# Side-chain preferences of a minibinder against a YadA-like membrane anchor

A lone tryptophan stands out among the many glycines and alanines of the β-strand surface studied here. It belongs to the target, the YadA-like C-terminal membrane anchor domain of a trimeric autotransporter adhesin from Enterobacterales.

Target sequence: MISETKSEINNTVNNAKQEAVSVSNQYTNYRFEQVQADNNTRFDSMEKRIDKNAKQANAGIASVAAMSNIPYTPDTDFSAGIGVGNYRNGNALAAGAQYQVRRDVNLRGSVSWNDSDSAVVGAGLAIGW

Starting binder sequence: SPIPIVLRGIISEAEKGKAFLKEMLKKASGERAKSIENMIRQSENALKMLRELLKEVEEAEAN

This is the structural model for those sequences.
Amino acid sequence: MISETKSEINNTVNNAKQEAVSVSNQYTNYRFEQVQADNNTRFDSMEKRIDKNAKQANAGIASVAAMSNIPYTPDTDFSAGIGVGNYRNGNALAAGAQYQVRRDVNLRGSVSWNDSDSAVVGAGLAIGW
Amino acid sequence: SPIPIVLRGIISEAEKGKAFLKEMLKKASGERAKSIENMIRQSENALKMLRELLKEVEEAEAN
């Protein structure tokens, strides 16, 4: 009788322990899955920002290449033109003009736009002697 | 003043550049078309900035 009562108590305690462990494991797995989902979202967001920054840099380099390759005519007082540039995944188009204000003074300006969300502008002044 | 002359030249060539991109867009699809659309949008922003600058320079030189 006392031995059977002790056995029943032991079975009840073991069943309660097994249920508590199961609930704890389910909660732990649930929380782990939440942390993993949150981490994946943060990782994806960071990767997109890195790719965007790289695209902006490449497009900026392409813009400078476009602006620097505008073939202004040397024998005219005024010329304007278009340039194109590519660097890795960046592509750009540029427009510029130059004006020989005097024999010894030249003024130049240009703008470039690219396949990112930025534009590039430039201006220059030259004085000869 | 030589600044409005240079600005008008840039604006004129930028208008031609935008028109070229619009023609390229007709032939493009997928990610290439999206890239060209972004370039057109940036060209419009640049033109707006240039026209505003030209207006400000012309007003300053008139006074």
């Amino acid at each position: 009788m006392i031995s059977e009562t002790k056995s029943e108590i032991n079975n009840t305690v073991n069943n309660a322990k097994q249920e508590a462990v199961s609930v704890s494991n389910q909660y732990t797995n649930y929380r782990f899955e939440q942390v993993q989902a949150d981490n994946n979202t943060r990782f994806d967001s960071m990767e997109k920002r890195i790719d965007k920054n790289a695209k902006q840099a490449n497009a900026g380099i392409a813009s400078v290449a476009a602006m620097s390759n505008i073939p202004y005519t040397p024998d005219t007082d005024f010329s304007a033109g278009i340039g194109v540039g590519n660097y890795r995944n960046g592509n750009a188009l540029a427009a510029g003009a130059q004006y020989q204000v005097r024999r010894d003074v030249n003024l130049r300006g240009s703008v470039s736009w690219n396949d990112s969300d930025s534009a590039v502008v430039g201006a220059g002044l030259a004085i000869g002697w | 003043s030589p600044i409005p002359i240079v600005l008008r030249g840039i604006i004129s060539e930028a208008e031609k550049g935008k028109a070229f991109l619009k023609e390229m867009l007709k032939k493009a699809s997928g990610e290439r078309a999206k890239s060209i659309e972004n370039m057109i949008r940036q060209s419009e922003n640049a033109l707006k900035m240039l026209r505003e600058l030209l207006k400000e320079v012309e007003e300053a030189e008139a006074n």

The 63-residue binder laid two helices across a site running from F78 to V121 of the target, which included that tryptophan, W113. All swaps were made in the binder, and all contact partners named are target residues. Every structure, and every gain, loss or absence of change, was estimated by computation rather than measured. Each trial began from, and was compared with, the best design so far.

Trial 1. I10M and E13Q altered the first helix, where I10 lay against G96, A97, G109 and V111, and E13 against A80 and G81. The pair was predicted to be advantageous and was carried forward. M10 exchanged A97 for S110, while Q13 added A95. Flexible methionine and uncharged glutamine may have suited this flat surface, although their contributions were not separated.

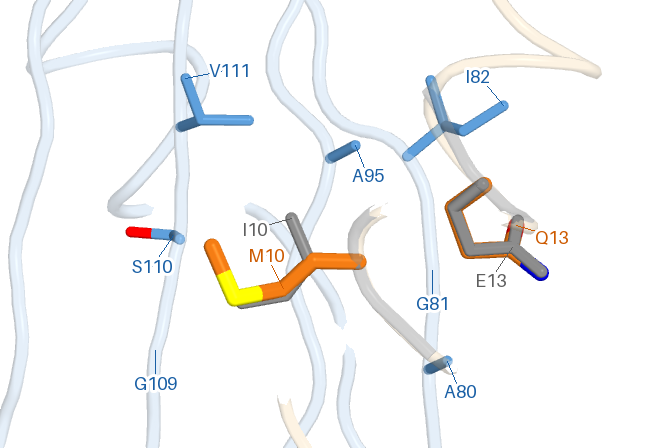
I10M and E13Q are shown near A80, A95, S110 and V111, with old side chains gray, new ones orange and target residues blue. The close-ups each come from a single predicted structure, whose polar contacts are dashed; the text counts only contacts that most of the models share.

Trial 2. M39Q and M49D replaced two second-helix methionines, the former touching A92, N114 and D115 and the latter V121. The predicted effect was severely damaging. No reliable binding arrangement emerged, perhaps because polar groups replaced nonpolar packing at both positions.

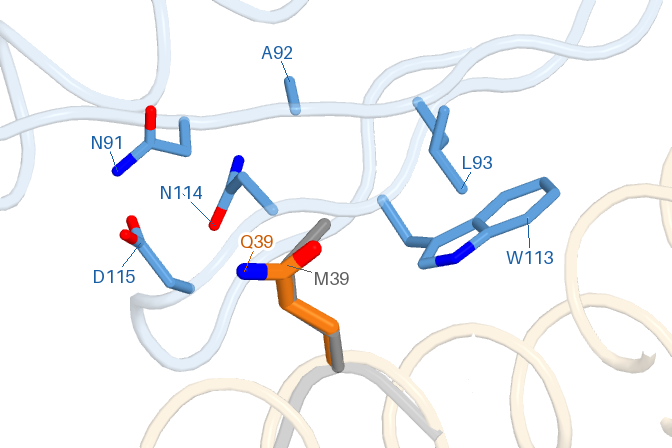
M39Q is overlaid on the earlier design's pose beside A92, N114 and D115.

Trial 3. M10L changed the residue covering G96, G109, S110 and V111, while F20V changed one without a consistent target partner. This combination was predicted to be highly damaging, and the binder could not be placed with confidence. Branched leucine may have fitted poorly, or losing phenylalanine may have disturbed the binder's own fold.

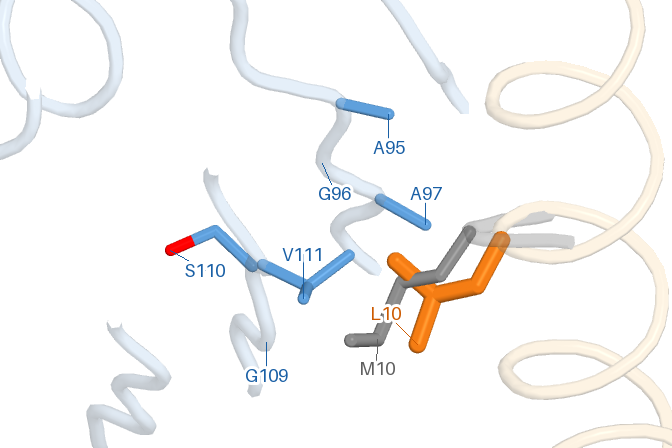
M10L is shown against G96, G109, S110 and V111.

Trial 4. V6I enlarged a side chain touching A97 and L107, and N38D replaced an amide hydrogen-bonded to the backbone of D115 and S116. The swaps were predicted to be damaging. I6 met Y99 and L107, while D38 lost the hydrogen bonds and, along with binder S35, rested against D115. Placing a carboxylate beside this acidic loop was plausibly unfavorable.

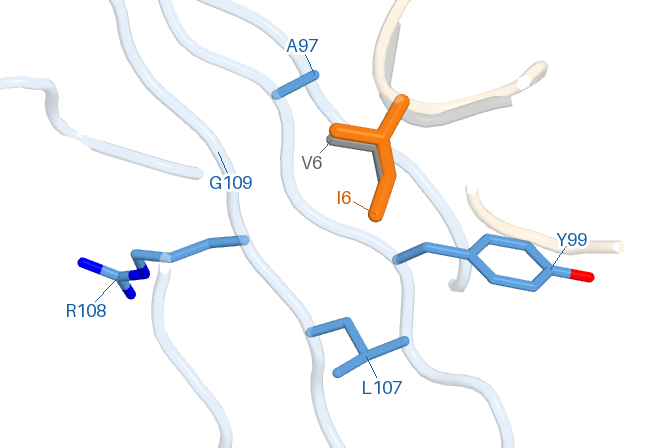
V6I appears beside A97, Y99 and L107.

Trial 5. Q13E restored glutamate over A80, G81 and A95, and S43A removed a hydroxyl next to W113. Together they were predicted to be tolerated, leaving the design about level, and were not retained. Both residues kept their partners, consistent with their similar sizes, although opposing effects could have cancelled.

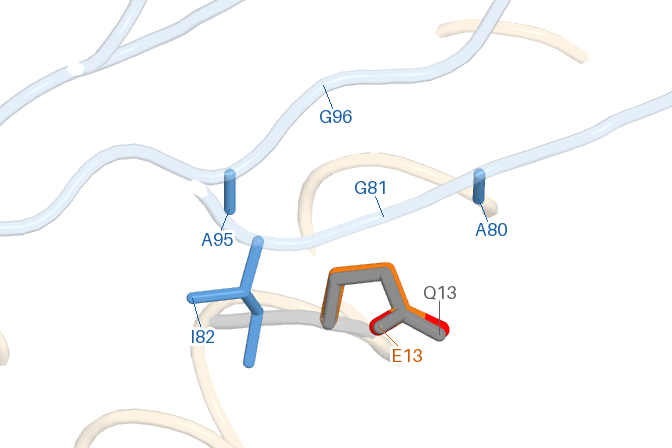
Q13E is shown with A80, G81 and A95.

Trial 6. M10Q altered the contact with G96, G109, S110 and V111, and L50R replaced a second-helix leucine that also touched V111. The prediction was strongly damaging, with no dependable model of the complex. Burying polar or charged groups around that valine probably carried a desolvation cost.

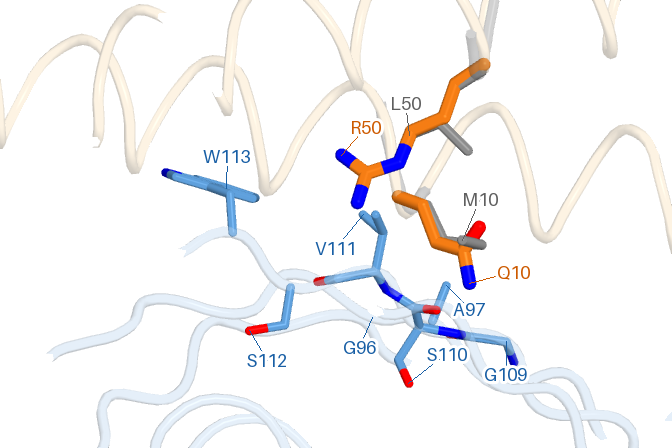
M10Q and L50R are superimposed on the earlier design's pose near G96, G109 and V111.

Trial 7. N38H and M39V changed neighbors at the target loop, where N38 bonded to the D115 and S116 backbone and M39 touched A92, N114 and D115. They were predicted to be very damaging. The binder's placement became uncertain; histidine may have missed the bonding geometry, and valine may have lacked the reach.

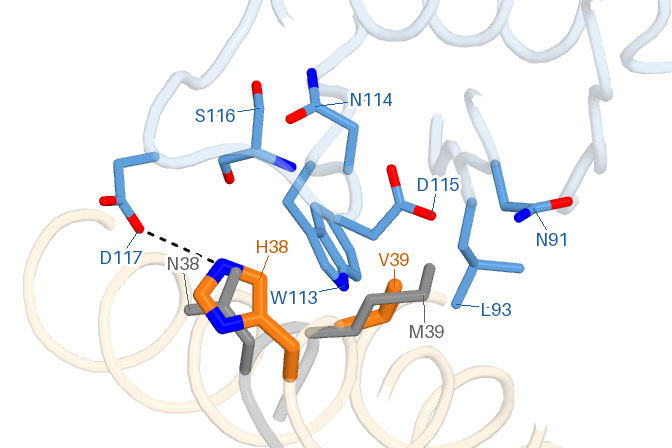
N38H and M39V are shown around N114, D115 and S116.

Trial 8. S35N replaced a second-helix serine that only grazed D115, and M49F put a ring where methionine met V121. A severely damaging effect was predicted. No clear binding mode remained to explain it, though rigid phenylalanine might have adapted less readily than methionine.

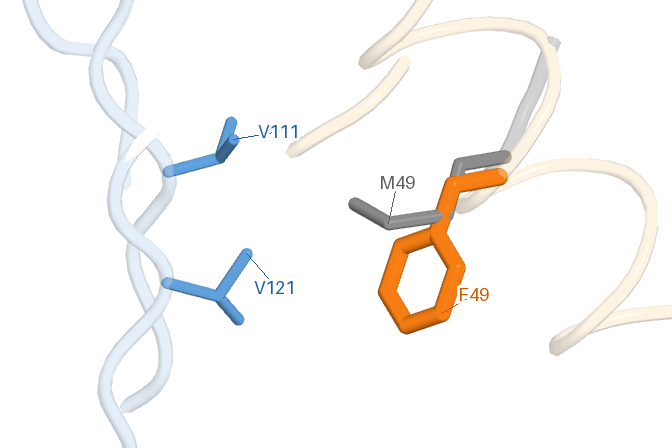
M49F appears with V111 and V121.

Trial 9. Q13W and A14Q enlarged adjacent first-helix residues, Q13 lying over A80, G81 and A95, and A14 against W113. The pair was predicted to be highly damaging and yielded no trustworthy pose. Crowding beside the target tryptophan was one plausible cause.

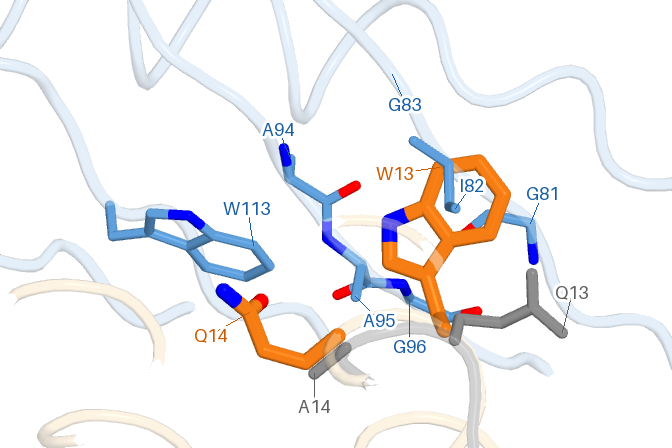
Q13W and A14Q are laid onto the earlier design's pose near G81, A95 and W113.

Trial 10. M10T shortened the side chain spanning G96, G109, S110 and V111, while S35E added charge at a marginal contact with D115. The computed outcome was strongly damaging, with the binder's position unresolved. Threonine may have covered too little of the strands, and glutamate may have repelled the aspartate.

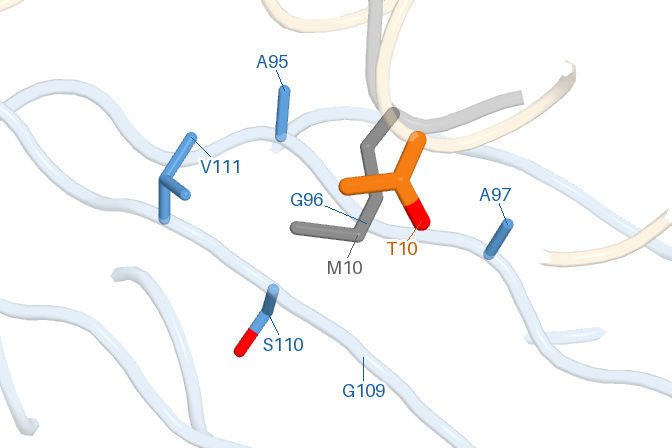
M10T is shown over G96, G109, S110 and V111.

Trial 11. L21V trimmed a first-helix leucine touching L93 and W113, and L50F enlarged the one touching V111. These swaps were predicted to be severely damaging. No convincing complex formed in the model, suggesting that nonpolar character could not make up for altered shape at one or both sites.

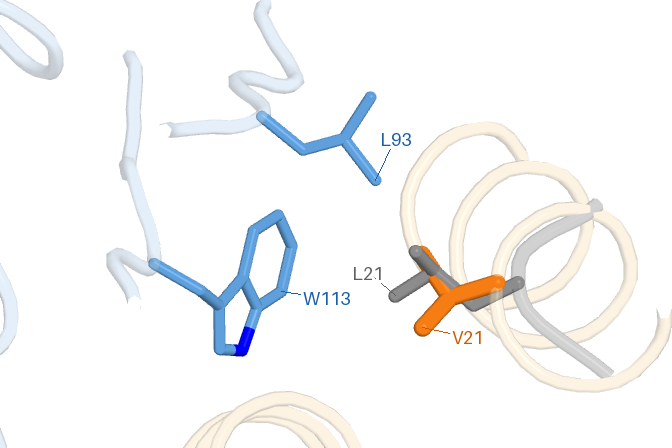
L21V appears beside L93 and W113.

Trial 12. Q13W replaced the glutamine over A80, G81 and A95, and K16L replaced a first-helix lysine that brushed I82. The result was predicted to be damaging. Both new residues settled against I82, and W13 kept A80 and G81 but lost A95. The added nonpolar contact apparently did not compensate for what glutamine or lysine had supplied.

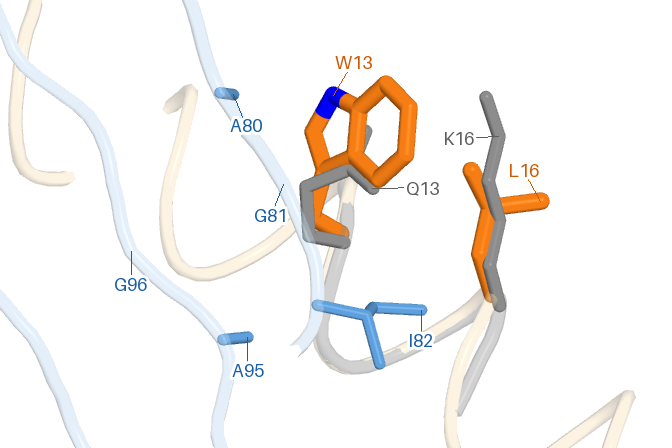
Q13W and K16L are shown with A80, G81, I82 and A95.

Trial 13. I5T altered the first-helix contact with F78 and Y99, and M10V the contact with G96, G109, S110 and V111. The combination was predicted to be very damaging. T5 kept both aromatic partners, whereas V10 gained A97 but lost G109 and S110. Both smaller side chains probably buried less nonpolar surface.

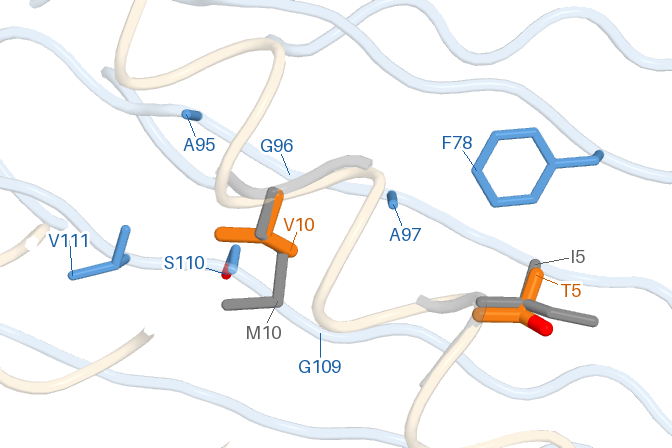
I5T and M10V appear near F78, G96, A97 and V111.

Trial 14. L21E placed an acid where leucine touched L93 and W113, and A46V enlarged a second-helix residue that scarcely reached V111. Predicted to be advantageous, this variant became the best design so far. E21 stayed against L93 and hydrogen-bonded to W113, while V46 contacted V111 and W113. Binder N38 and Q42 gained hydrogen bonds to D117, although N38 lost its bond to the S116 backbone. An acceptor for the indole NH, a better-filled gap, or both could explain the gain.

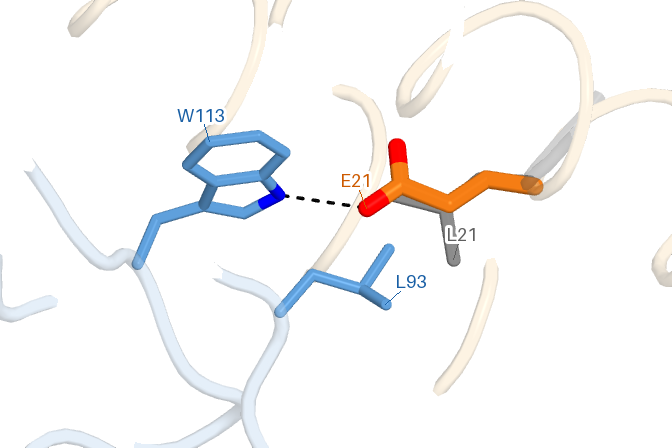
L21E is shown next to L93 and W113.

Trial 15. G9V added a side chain where the first helix skimmed F78, A80 and A97, and S43W replaced the serine against W113. The predicted effect was severely damaging, and no pose could be trusted. Extra bulk at either close approach may have held the helices off the sheet.

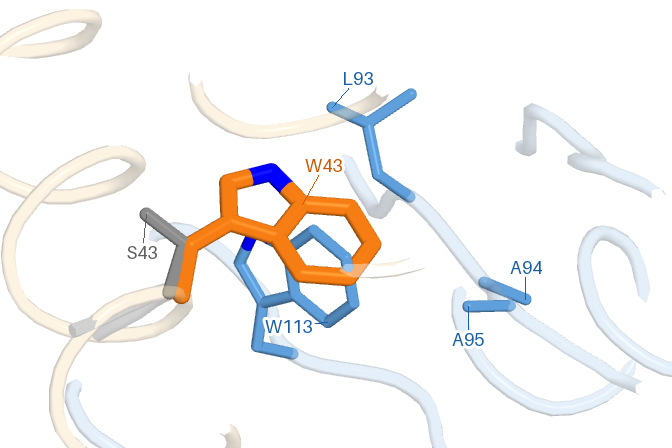
S43W is overlaid on the earlier design's pose beside L93, A95 and W113.

Trial 16. Q13E changed the residue over A80, G81 and A95, while N38S shortened one bonded to D117 and the D115 backbone. The pair was predicted to be damaging. E13 kept its partners, but S38 held only the D117 bond. Because Q13E had been tolerated alongside S43A, the lost backbone bond was the likelier cause, though it was not tested alone.

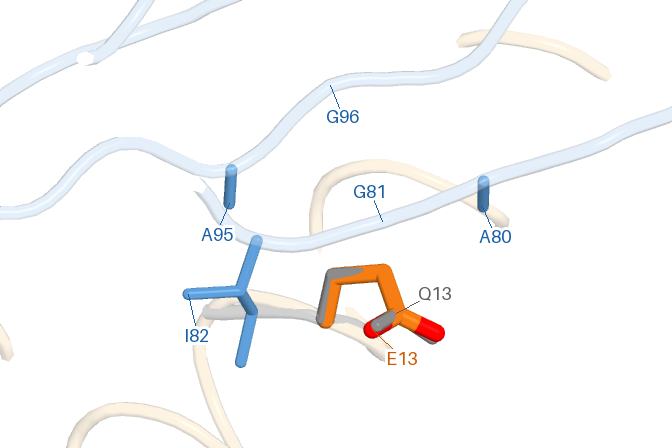
Q13E appears against A80, G81 and A95.

Trial 17. A14L and V46F enlarged two residues that touched W113, with V46 also meeting V111. They were predicted to be highly damaging. The binder found no well-defined position, possibly because the space around the tryptophan could accommodate alanine and valine but not this much bulk.

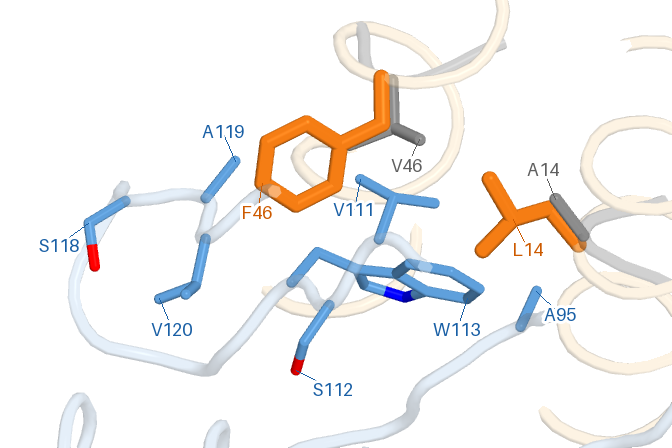
A14L and V46F are superimposed on the earlier design's pose near A95, V111 and W113.

Trial 18. Q42N shortened a second-helix residue that touched W113 and bonded to D117, and S43A removed the hydroxyl beside W113. The swaps were predicted to be advantageous and were kept. Both residues still touched W113, and N42 now bonded to the backbone of N114 and S116. Binder E21 added packing against W113, while N38 lost its D117 bond. The shorter amide may have matched the backbone better, although A43 could also have contributed.

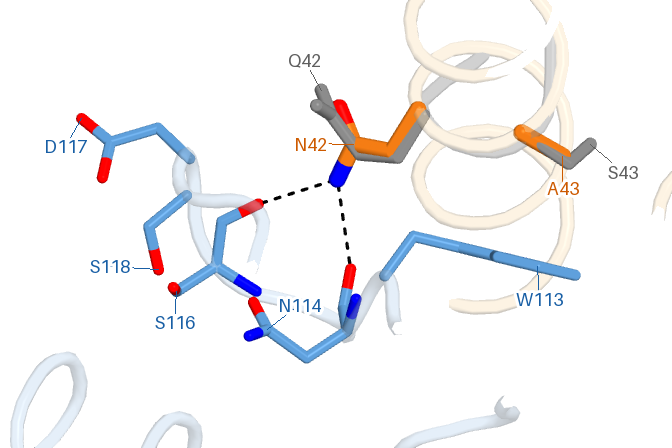
Q42N and S43A are shown with W113, N114, S116 and D117.

Trial 19. Q13W replaced the glutamine over A80, G81 and A95, and E21W the glutamate that touched L93 and bonded to W113. A strongly damaging outcome was predicted, without a reliable docked structure. Tryptophan could not replace glutamate as a hydrogen-bond acceptor, and the two large rings may have crowded the interface.

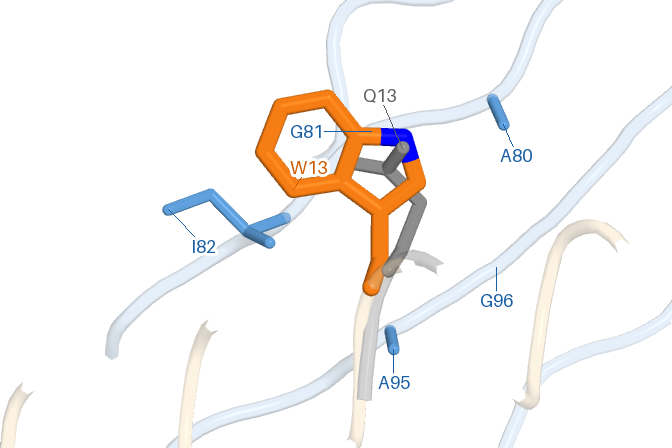
Q13W appears beside A80, G81, I82 and A95.

The best design overall came from trial 18 and carried I10M, E13Q, L21E, Q42N, S43A and A46V. Together these swaps were predicted to be highly advantageous relative to the start, and the interface was modelled with confidence.

Final binder sequence: SPIPIVLRGMISQAEKGKAFEKEMLKKASGERAKSIENMIRNAENVLKMLRELLKEVEEAEAN

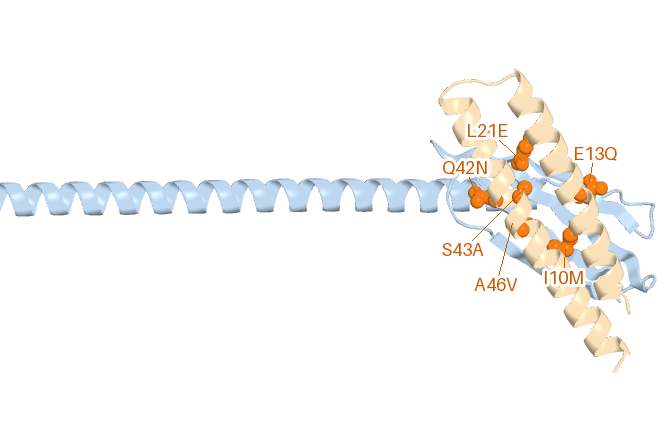
The whole final complex is shown with the target pale blue, the binder pale orange and side chains that differ from the start as orange spheres.

Because swaps came in pairs, preferences at single positions remained inferences. Along the binder's first helix, the predictions favored nonpolar P2, I5 and V6 against the target patch around F78, Y99 and L107, a long, flexible methionine at position 10 over G96 and G109, and a moderately sized residue such as glutamine at 13. Around target W113, they favored small residues at binder positions 14 and 43, valine at 46 and a hydrogen-bond acceptor at 21. At the neighboring acidic loop, they favored asparagines at 38 and 42 bonding to the target backbone, with binder M39 packed alongside and M49 and L50 retained further along the helix.

The predictions disfavored combinations that added large side chains at binder positions 13, 14, 43 or 46, filled in G9, introduced polarity at 5, 10, 39, 49 or 50, or placed acids at 35 or 38 near target D115. Overall, they favored helices lying close against the sheet, with nonpolar packing across the strands and polar groups where the tryptophan or the loop offered a hydrogen-bonding partner.